Q: The target is an archaeal S-adenosylmethionine decarboxylase proenzyme.

Target sequence: MESTMLKIKQLLVDLYGCRADLDDDELLQRVLEEAAEKAGSTVVNRLVHRFHPVGVSVFLILAETHISIQTWPEHDYAAVDIFVCGEGNDPSAAWEVIRERLEPESHEIKEITRSIGERRA

Starting minibinder: QNDDYDIGGLTLAEVLKIGDEIGARAEELSLDELVAAIRENSDDNPLVFSYHHAKVLAALPPPKRFEFHLKMRDAYSEFMEERNQ

Modelled complex:
């Protein structure tokens, strides 16, 4: 058993029937930044891309991890990745912010939990 | 300065440039080949994988983007599960 392990909990979320404006890149940036704050993470950089004719990707860089969203407004669908690590970081808190702000009719979550002491096998 | 943040031994700018190079081949490669190119260039780093995904997605015409996303989502899940073993 690794004695210096750091647990990482990652949430991969599919959001269906979102009532929020999924083509509003400023809104999505604010939502993700609030989510990172609630997760206890510090944002060190961000990338925003607007697709033509519609759709947005926002990536928040959190040291060695990230929180991201990619949207398809034409399907009212968003794909969210909450990948945080470190003691005190809480991906569930980030998810609560995102769910409240994007107002999906339904969602599906895949939770991945890893113990990090090594990046190799 | 944030653009120089080290991501698995690469700067953000270097990661994004690699993604642009893969995306430049979007018209000559199948979607499966694009997924494979991203996996080959991600060096077991989920963040790098995600950045390449976004860059290639931006290079695809709108009708192909959702199909590519679904393929990448499956590939990413497989990639992450392999690292958990």
């Amino acid at each position: 058993m690794e004695s210096t392990m750091l647990k990482i909990k990652q949430l991969l979320v599919d959001l269906y029937g979102c009532r929020a404006d999924l083509d509003d890149d400023e809104l999505l940036q604010r939502v993700l930044e609030e989510a990172a704050e609630k997760a206890g993470s510090t944002v060190v950089n961000r990338l925003v891309h607007r697709f033509h004719p519609v759709g947005v990707s926002v990536f928040l860089i959190l040291a060695e991890t990230h929180i991201s969203i990619q949207t398809w407004p034409e399907h009212d669908y968003a794909a969210v990745d909450i990948f945080v690590c470190g003691e005190g970081n809480d991906p569930s808190a980030a998810w609560e912010v995102i769910r409240e702000r994007l107002e999906p009719e339904s969602h599906e979550i895949k939770e991945i939990t890893r113990s990090i002491g090594e990046r190799r096998a | 300065q944030n653009d120089d943040y080290d991501i698995g031994g690469l700067t953000l700018a270097e990661v994004l440039k690699i993604g642009d190079e893969i995306g430049a081949r979007a018209e000559e490669l199948s979607l499966d080949e694009l997924v494979a190119a991203i996996r080959e260039n991600s060096d077991d780093n989920p963040l790098v994988f995600s950045y390449h995904h976004a860059k290639v997605l931006a290079a695809l015409p709108p009708p192909k983007r959702f199909e590519f996303h679904l393929k990448m989502r499956d590939a990413y899940s497989e990639f992450m599960e392999e690292r958990n073993q």

All structures and effects on binding discussed here are computed, not measured.

The first candidate is R65Y. Binder R65, in helix 4, rests against target F51 and hydrogen-bonds to the backbone of target H52. Is the edit likely to reinforce the interaction?

A: No, the prediction is that it undermines it. The tyrosine cannot be placed reliably, so losing the arginine's contacts is only a possible explanation. The starting design remains the template, the best design so far, on which edits are made.

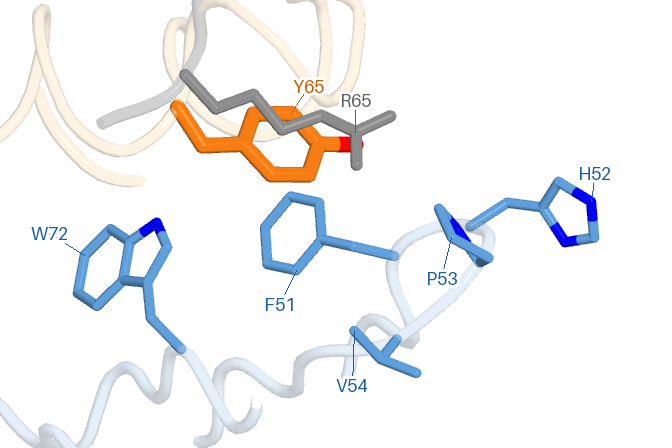
R65Y near target F51, H52 and W72, with the old side chain gray, the new one orange and target residues blue. The close-ups each come from a single predicted structure, whose polar contacts are dashed; only those that persist from model to model count as bonds in the text.

Q: Binder N2, in a loop, touches target N45, while Y76, in helix 4, hydrogen-bonds to target Q10 and D81 and lies against target L12. Does N2H+Y76D weaken binding?

A: No, predicted binding looks unaffected, and the template stays. Both new residues only graze the target. Gains elsewhere, including a hydrogen bond from binder S50 to target H66, may compensate.

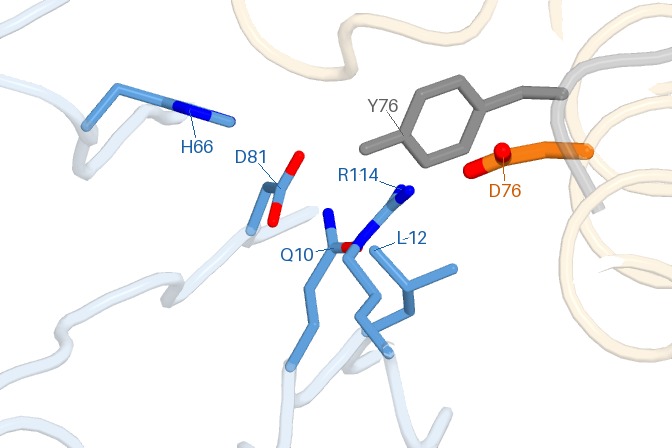
Y76D with target Q10, L12, D81 and R114.

Q: Binder F66, in helix 4, sits against target W72 and Y77. Does F66L favour or disfavour binding?

A: It is predicted to do neither, so the template is unchanged. Leucine reaches both rings, which suggests that an aliphatic side chain can cover this patch too. Binder R65 loses its hydrogen bond to the target backbone at H52.

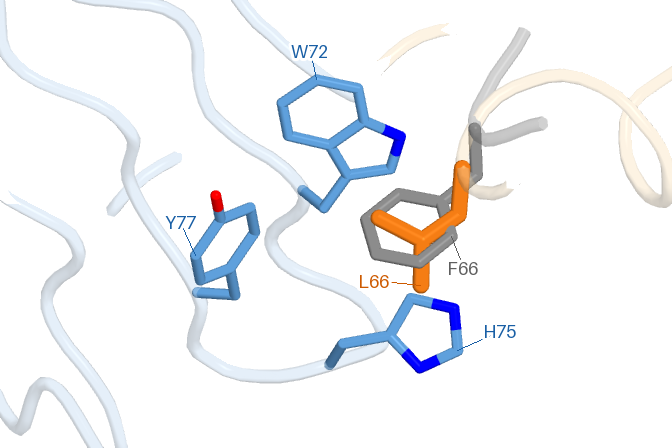
F66L with target W72, H75 and Y77.

Q: In helix 4, binder S77 only brushes target L12 and K110, and binder R83 hardly reaches target R119. Is S77V+R83L likely to reinforce the interaction?

A: Yes, it is predicted to, and this candidate becomes the template. V77 settles against target K110, L83 grazes target R114, and binder N84 gains a hydrogen bond to the backbone of target T113. Valine may suit the lysine's hydrocarbon stem better than serine does, but the two edits' contributions cannot be separated.

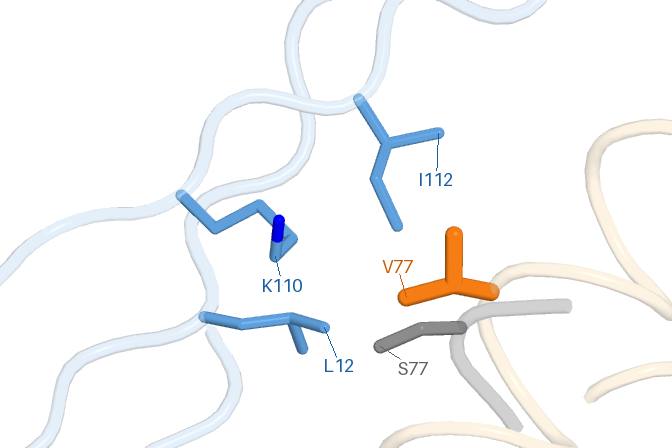
S77V with target L12, K110 and I112.

Q: On the same helix, binder R73 forms a salt bridge with target D14, hydrogen-bonds to the backbone of target V13 and touches target L12. Binder M80 lies on target I112 and R114. Does R73M+M80Y weaken binding?

A: Yes, predicted binding is far weaker. M73 has no lasting contact, while Y80 keeps the methionine's partners and adds target Q10. Binder Y51, L57 and A58 also lose some packing. The missing salt bridge is a plausible cause, though the bulkier tyrosine may contribute.

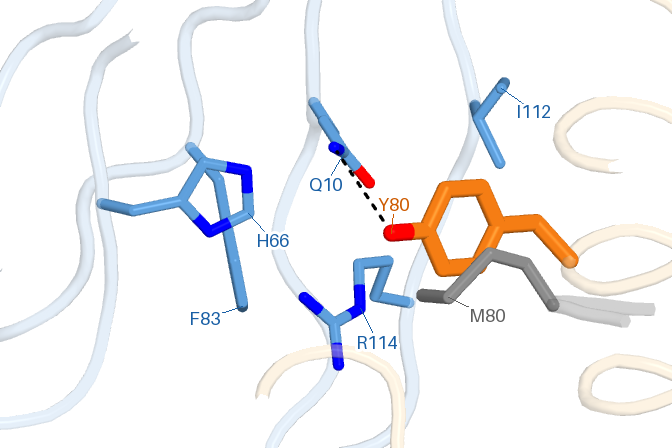
M80Y with target Q10, I112 and R114.

Q: Binder Y51, in helix 3, lies across target L47, F59 and I61. Comment on whether Y51I favours or disfavours binding.

A: It strongly favours binding in the model and joins the template. I51 itself keeps only target F59, and binder A54 loses its packing there. However, binder L12 now meets target N45, binder L47 meets target F59, and binder S50 meets target H66. The smaller hydrophobic side chain may let its neighbours seat better on the target's sheet.

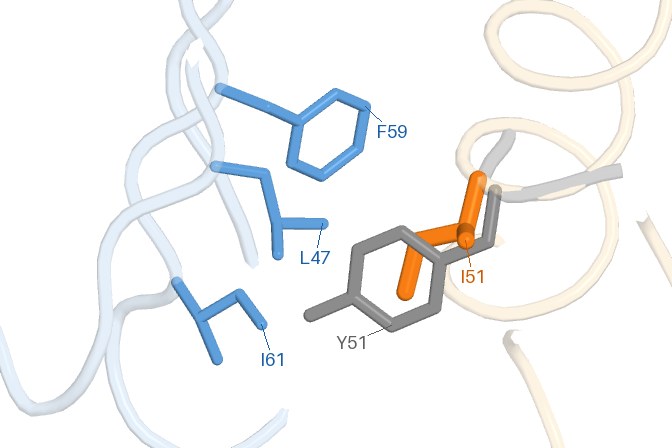
Y51I with target L47, F59 and I61.

Q: Binder S50, in helix 3, touches target F59 and H66. Binder R73 now bonds to the target backbone at V13 and V80 as well as pairing with D14. Is S50E+R73A likely to reinforce the interaction?

A: No, it is expected to undermine it. E50 still touches target F59 but puts a negative charge near target D81, and A73 makes no stable contact. Charge repulsion and the loss of the arginine's bonds could both matter.

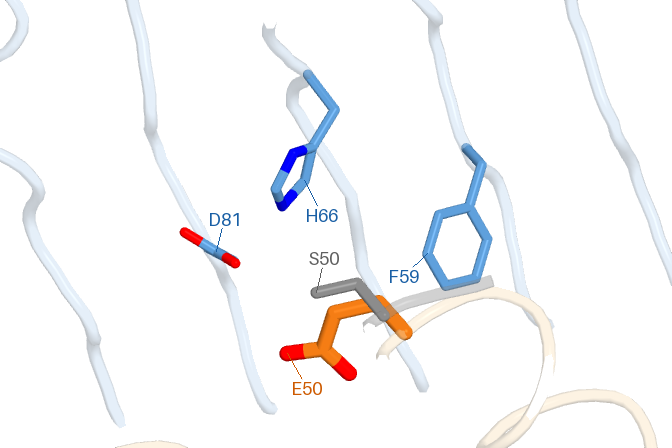
S50E with target F59, H66 and D81.

Q: Binder Y5, in the N-terminal loop, leans on target V44. Does Y5I weaken binding?

A: No, computed binding is about the same, and the template keeps its tyrosine. I5 touches target I61 instead, and binder N2 gains a backbone hydrogen bond with target N45. The loop seems to trade one hydrophobic contact for a comparable one.

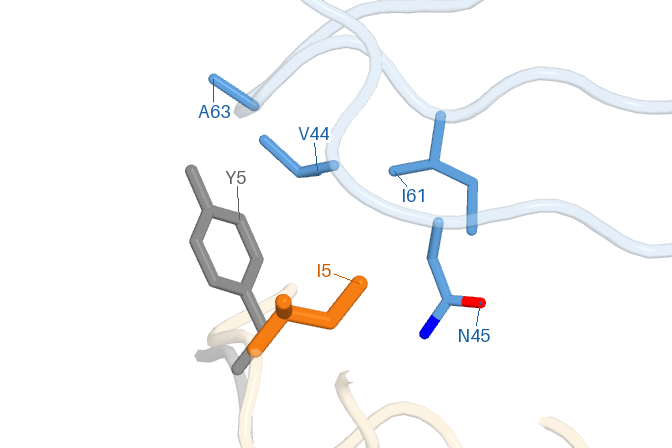
Y5I with target V44, N45 and I61.

Q: Binder Q1, at the chain's tip, has no regular partner, while R73 holds target D14 and the nearby backbone. Does Q1N+R73Q favour or disfavour binding?

A: It disfavours binding in the prediction. N1 is equally unengaged. Q73 hydrogen-bonds to target D14 but lacks the salt bridge and backbone bonds. Position 73 is therefore the likelier cause: a shorter, neutral side chain apparently cannot replace arginine's charge and reach.

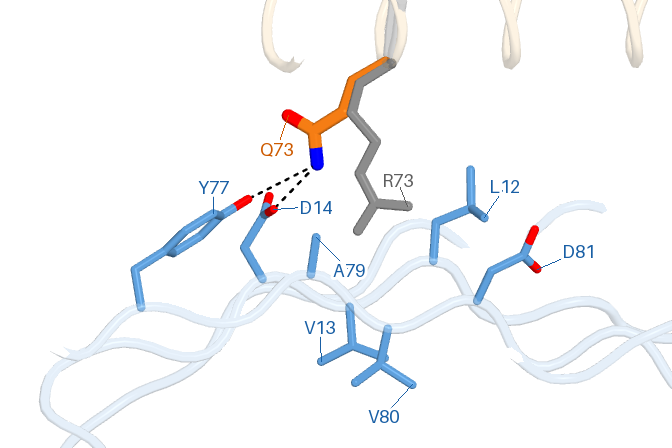
R73Q with target V13, D14 and V80.

Q: Binder I51 rests on target F59. Is I51V likely to reinforce the interaction?

A: No, the model leaves it much as it is, and I51 stays. Valine still reaches target F59, although binder Y5 slips off target V44. Either compact, branched hydrophobic residue seems adequate here.

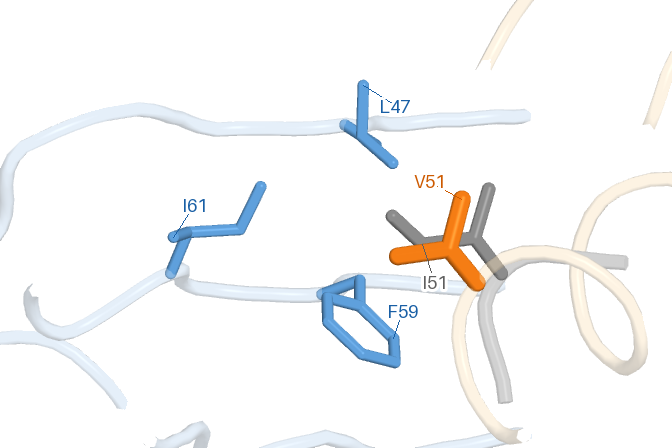
I51V with target L47, F59 and I61.

Q: Binder L47, in helix 3, nestles among target F59, I61, E64 and H66. Binder N84, at the end of helix 4, touches target R114 and bonds to the backbone of target T113. Does L47S+N84D weaken binding?

A: Yes, it is predicted to. S47 touches and hydrogen-bonds to target H66 but gives up the other partners, and D84 only skims target R114. A new hydrogen bond probably cannot repay the lost hydrophobic cover, though either edit could be responsible.

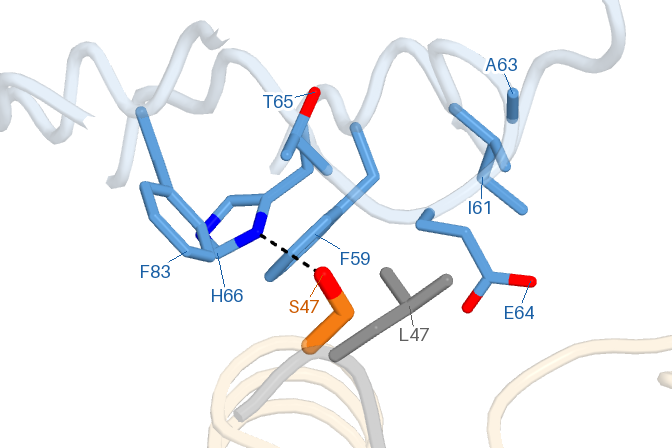
L47S with target F59, I61, E64 and H66.

Q: Binder F66 covers target W72 and Y77, while binder Y76 hydrogen-bonds to target Q10 and touches target I112. Comment on whether F66V+Y76Q favours or disfavours binding.

A: It heavily disfavours predicted binding. V66 keeps target W72 but loses Y77, and Q76 shifts to touch target L12 and bond with target D81. Valine may be too short to span the two rings. An earlier candidate tolerates losing Y76, which points toward position 66, but its template and substitution differ.

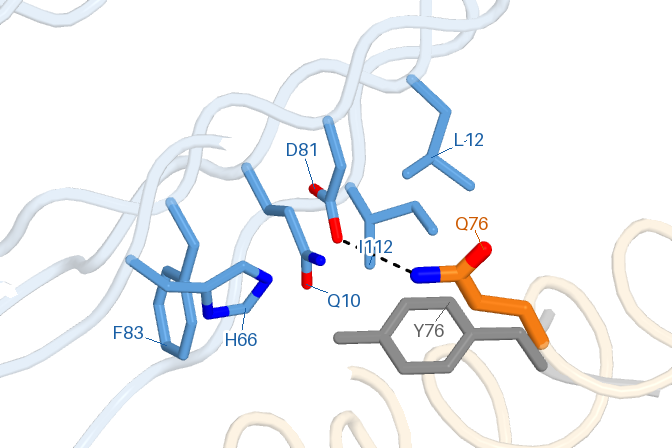
Y76Q with target Q10, L12, D81 and I112.

Q: Binder A54, in helix 3, makes only glancing contact with target S57 and Q70. Is A54L likely to reinforce the interaction?

A: No, it is expected to leave it as is, and the edit is not kept. L54 reaches target L47, but binder L57 loses target Q70 and binder R73 loses its bonds to the target backbone. The gains and losses may cancel.

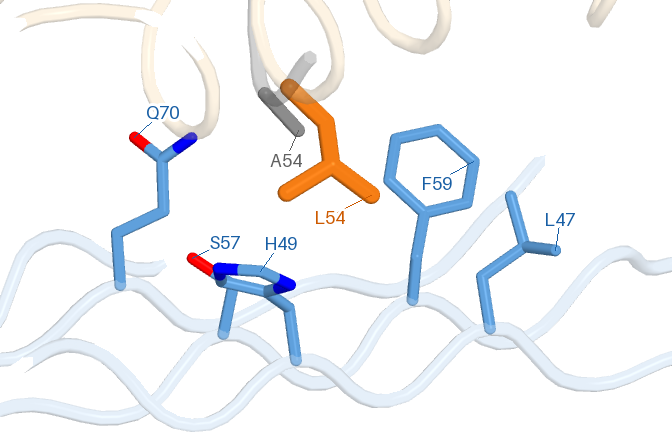
A54L with target L47, S57 and Q70.

Q: Next is F66L on the present template, where the phenylalanine still sits against target W72 and Y77. Does it weaken binding?

A: No, it strengthens predicted binding and enters the template. Leucine keeps both rings, while binder H69 loses its hydrogen bond to target Y77. These contacts do not explain the gain. The same edit is neutral without S77V+R83L and Y51I, so its value appears to depend on the rest of the binder.

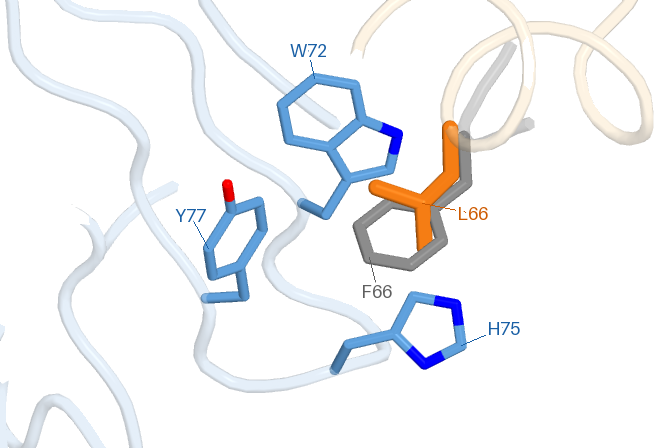
F66L beside target W72, H75 and Y77.

Q: Binder D6, in the N-terminal loop, grazes target E64, and binder A54 scarcely reaches target S57 and F59. Does D6P+A54F favour or disfavour binding?

A: It favours binding in the model, and both edits pass into the template. P6 remains at the fringe of target E64, whereas F54 spreads over target L47, V48, H49, S57 and F59. The broad ring plausibly fills space that alanine leaves open and leucine only partly covers, although a contribution from proline cannot be excluded.

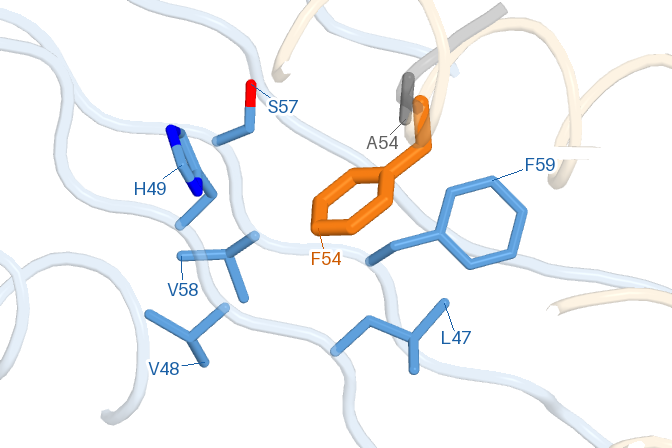
A54F with target L47, V48, H49, S57 and F59.

Q: Binder S50 touches target F59 and H66 and hydrogen-bonds to that histidine. Is S50N likely to reinforce the interaction?

A: No, the predicted interaction is about the same, so serine stays. Asparagine touches both residues without the hydrogen bond, suggesting that this bond is dispensable when a small, neutral side chain fills the space.

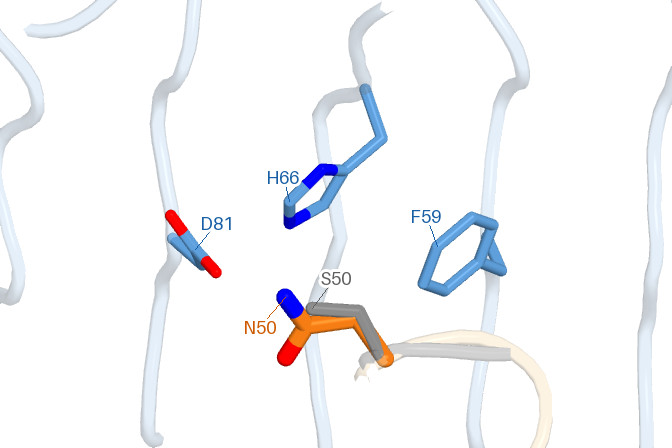
S50N with target F59, H66 and D81.

Q: Binder I51 and F54 share target F59, and F54 also covers the neighbouring strand from L47 to H49. Does I51T+F54I weaken binding?

A: Yes, modelled binding is weaker. T51 only brushes target L47 and F59. I54 holds those two but loses target V48, H49 and S57. Added polarity at 51 and a smaller footprint at 54 probably thin the hydrophobic contact, in unknown proportions.

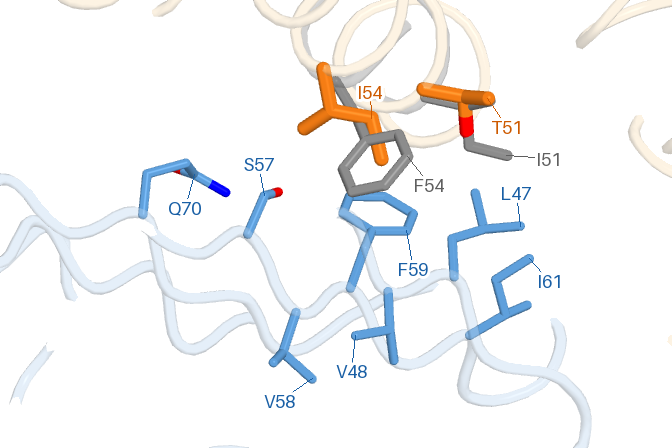
I51T+F54I with target L47, V48, S57 and F59.

Q: Binder M80 lies against target I112. Comment on whether M80A favours or disfavours binding.

A: It is predicted to disfavour binding. Alanine still touches target I112, but binder N84 no longer rests on target R114. Methionine's length may provide fuller packing that helps hold the end of helix 4 in place.

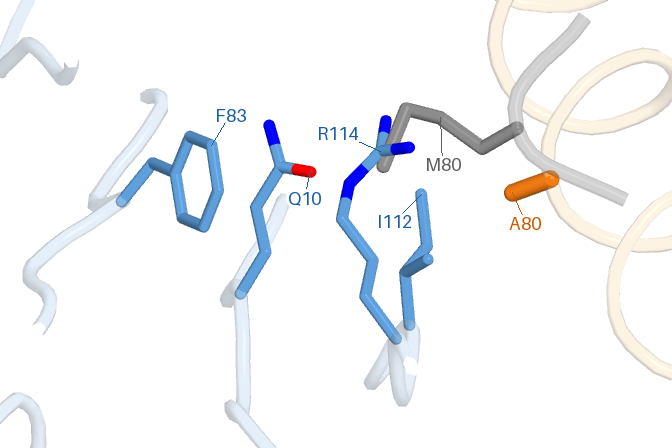
M80A with target I112 and R114.

Q: Binder L12, in helix 1, touches target N45 and I61, and binder L66 spans target W72 and Y77. Is L12N+L66D likely to reinforce the interaction?

A: No, the model has it undermined. N12 hydrogen-bonds to target N45 and D66 to target W72, but the packing of both leucines is gone. Polar groups are costly to remove from water, and the new bonds probably fail to cover that cost. Neither edit can be blamed alone.

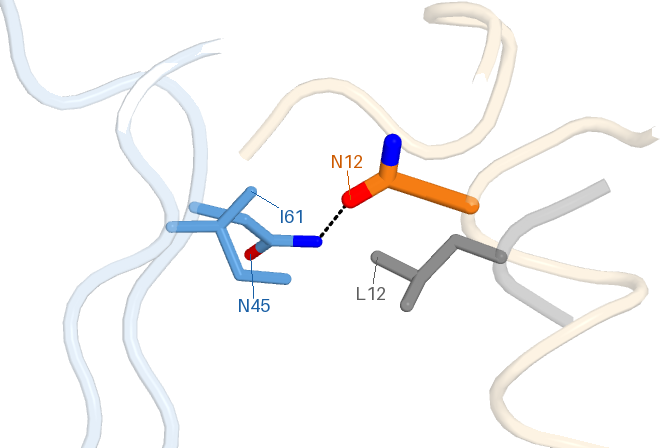
L12N with target N45 and I61.

Q: Which design is best overall?

A: It is the template carrying D6P+Y51I+A54F+F66L+S77V+R83L. It is predicted to bind far better than the start, and its interface is modelled with confidence.

Final sequence: QNDDYPIGGLTLAEVLKIGDEIGARAEELSLDELVAAIRENSDDNPLVFSIHHFKVLAALPPPKRLEFHLKMRDAYVEFMEELNQ

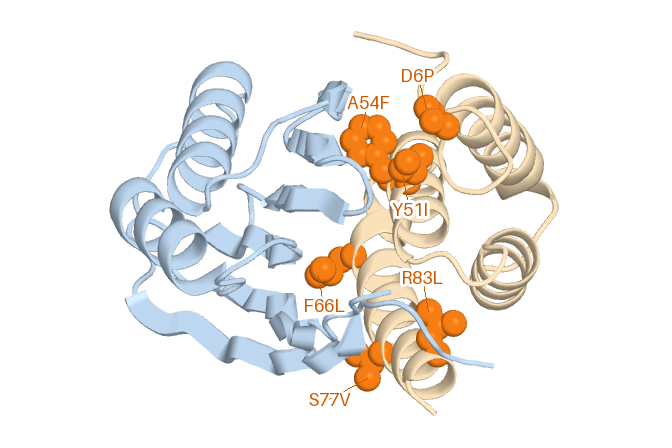
The final complex, with the target pale blue, the binder pale orange and side chains that differ from the start shown as orange spheres.

Q: What does this target want from a binder?

A: The predictions favour hydrophobic cover of the target's sheet around F59, supplied by binder helix 3. That means leucine at 47, compact isoleucine or valine rather than tyrosine at 51, and probably phenylalanine at 54. A small, neutral serine or asparagine suits position 50.

Along helix 4, they favour leucine at 66 across target W72 and Y77, and arginine at 73 to pair with target D14 and the nearby backbone. They also prefer arginine to tyrosine at 65, beside target F51, and methionine to alanine at 80, on target I112. Valine at 77, against target K110, is favoured together with leucine at 83. The N-terminal loop seems more permissive.

The predictions argue against replacing binder R73, placing an acid near target D81 from position 50, shortening 66 to valine, or making binder positions 12, 47, 51 and 66 polar. These warnings come from paired edits, so each is less certain than their shared pattern: keep the hydrophobic packing and the salt bridge, since an isolated new hydrogen bond seems a poor substitute for either.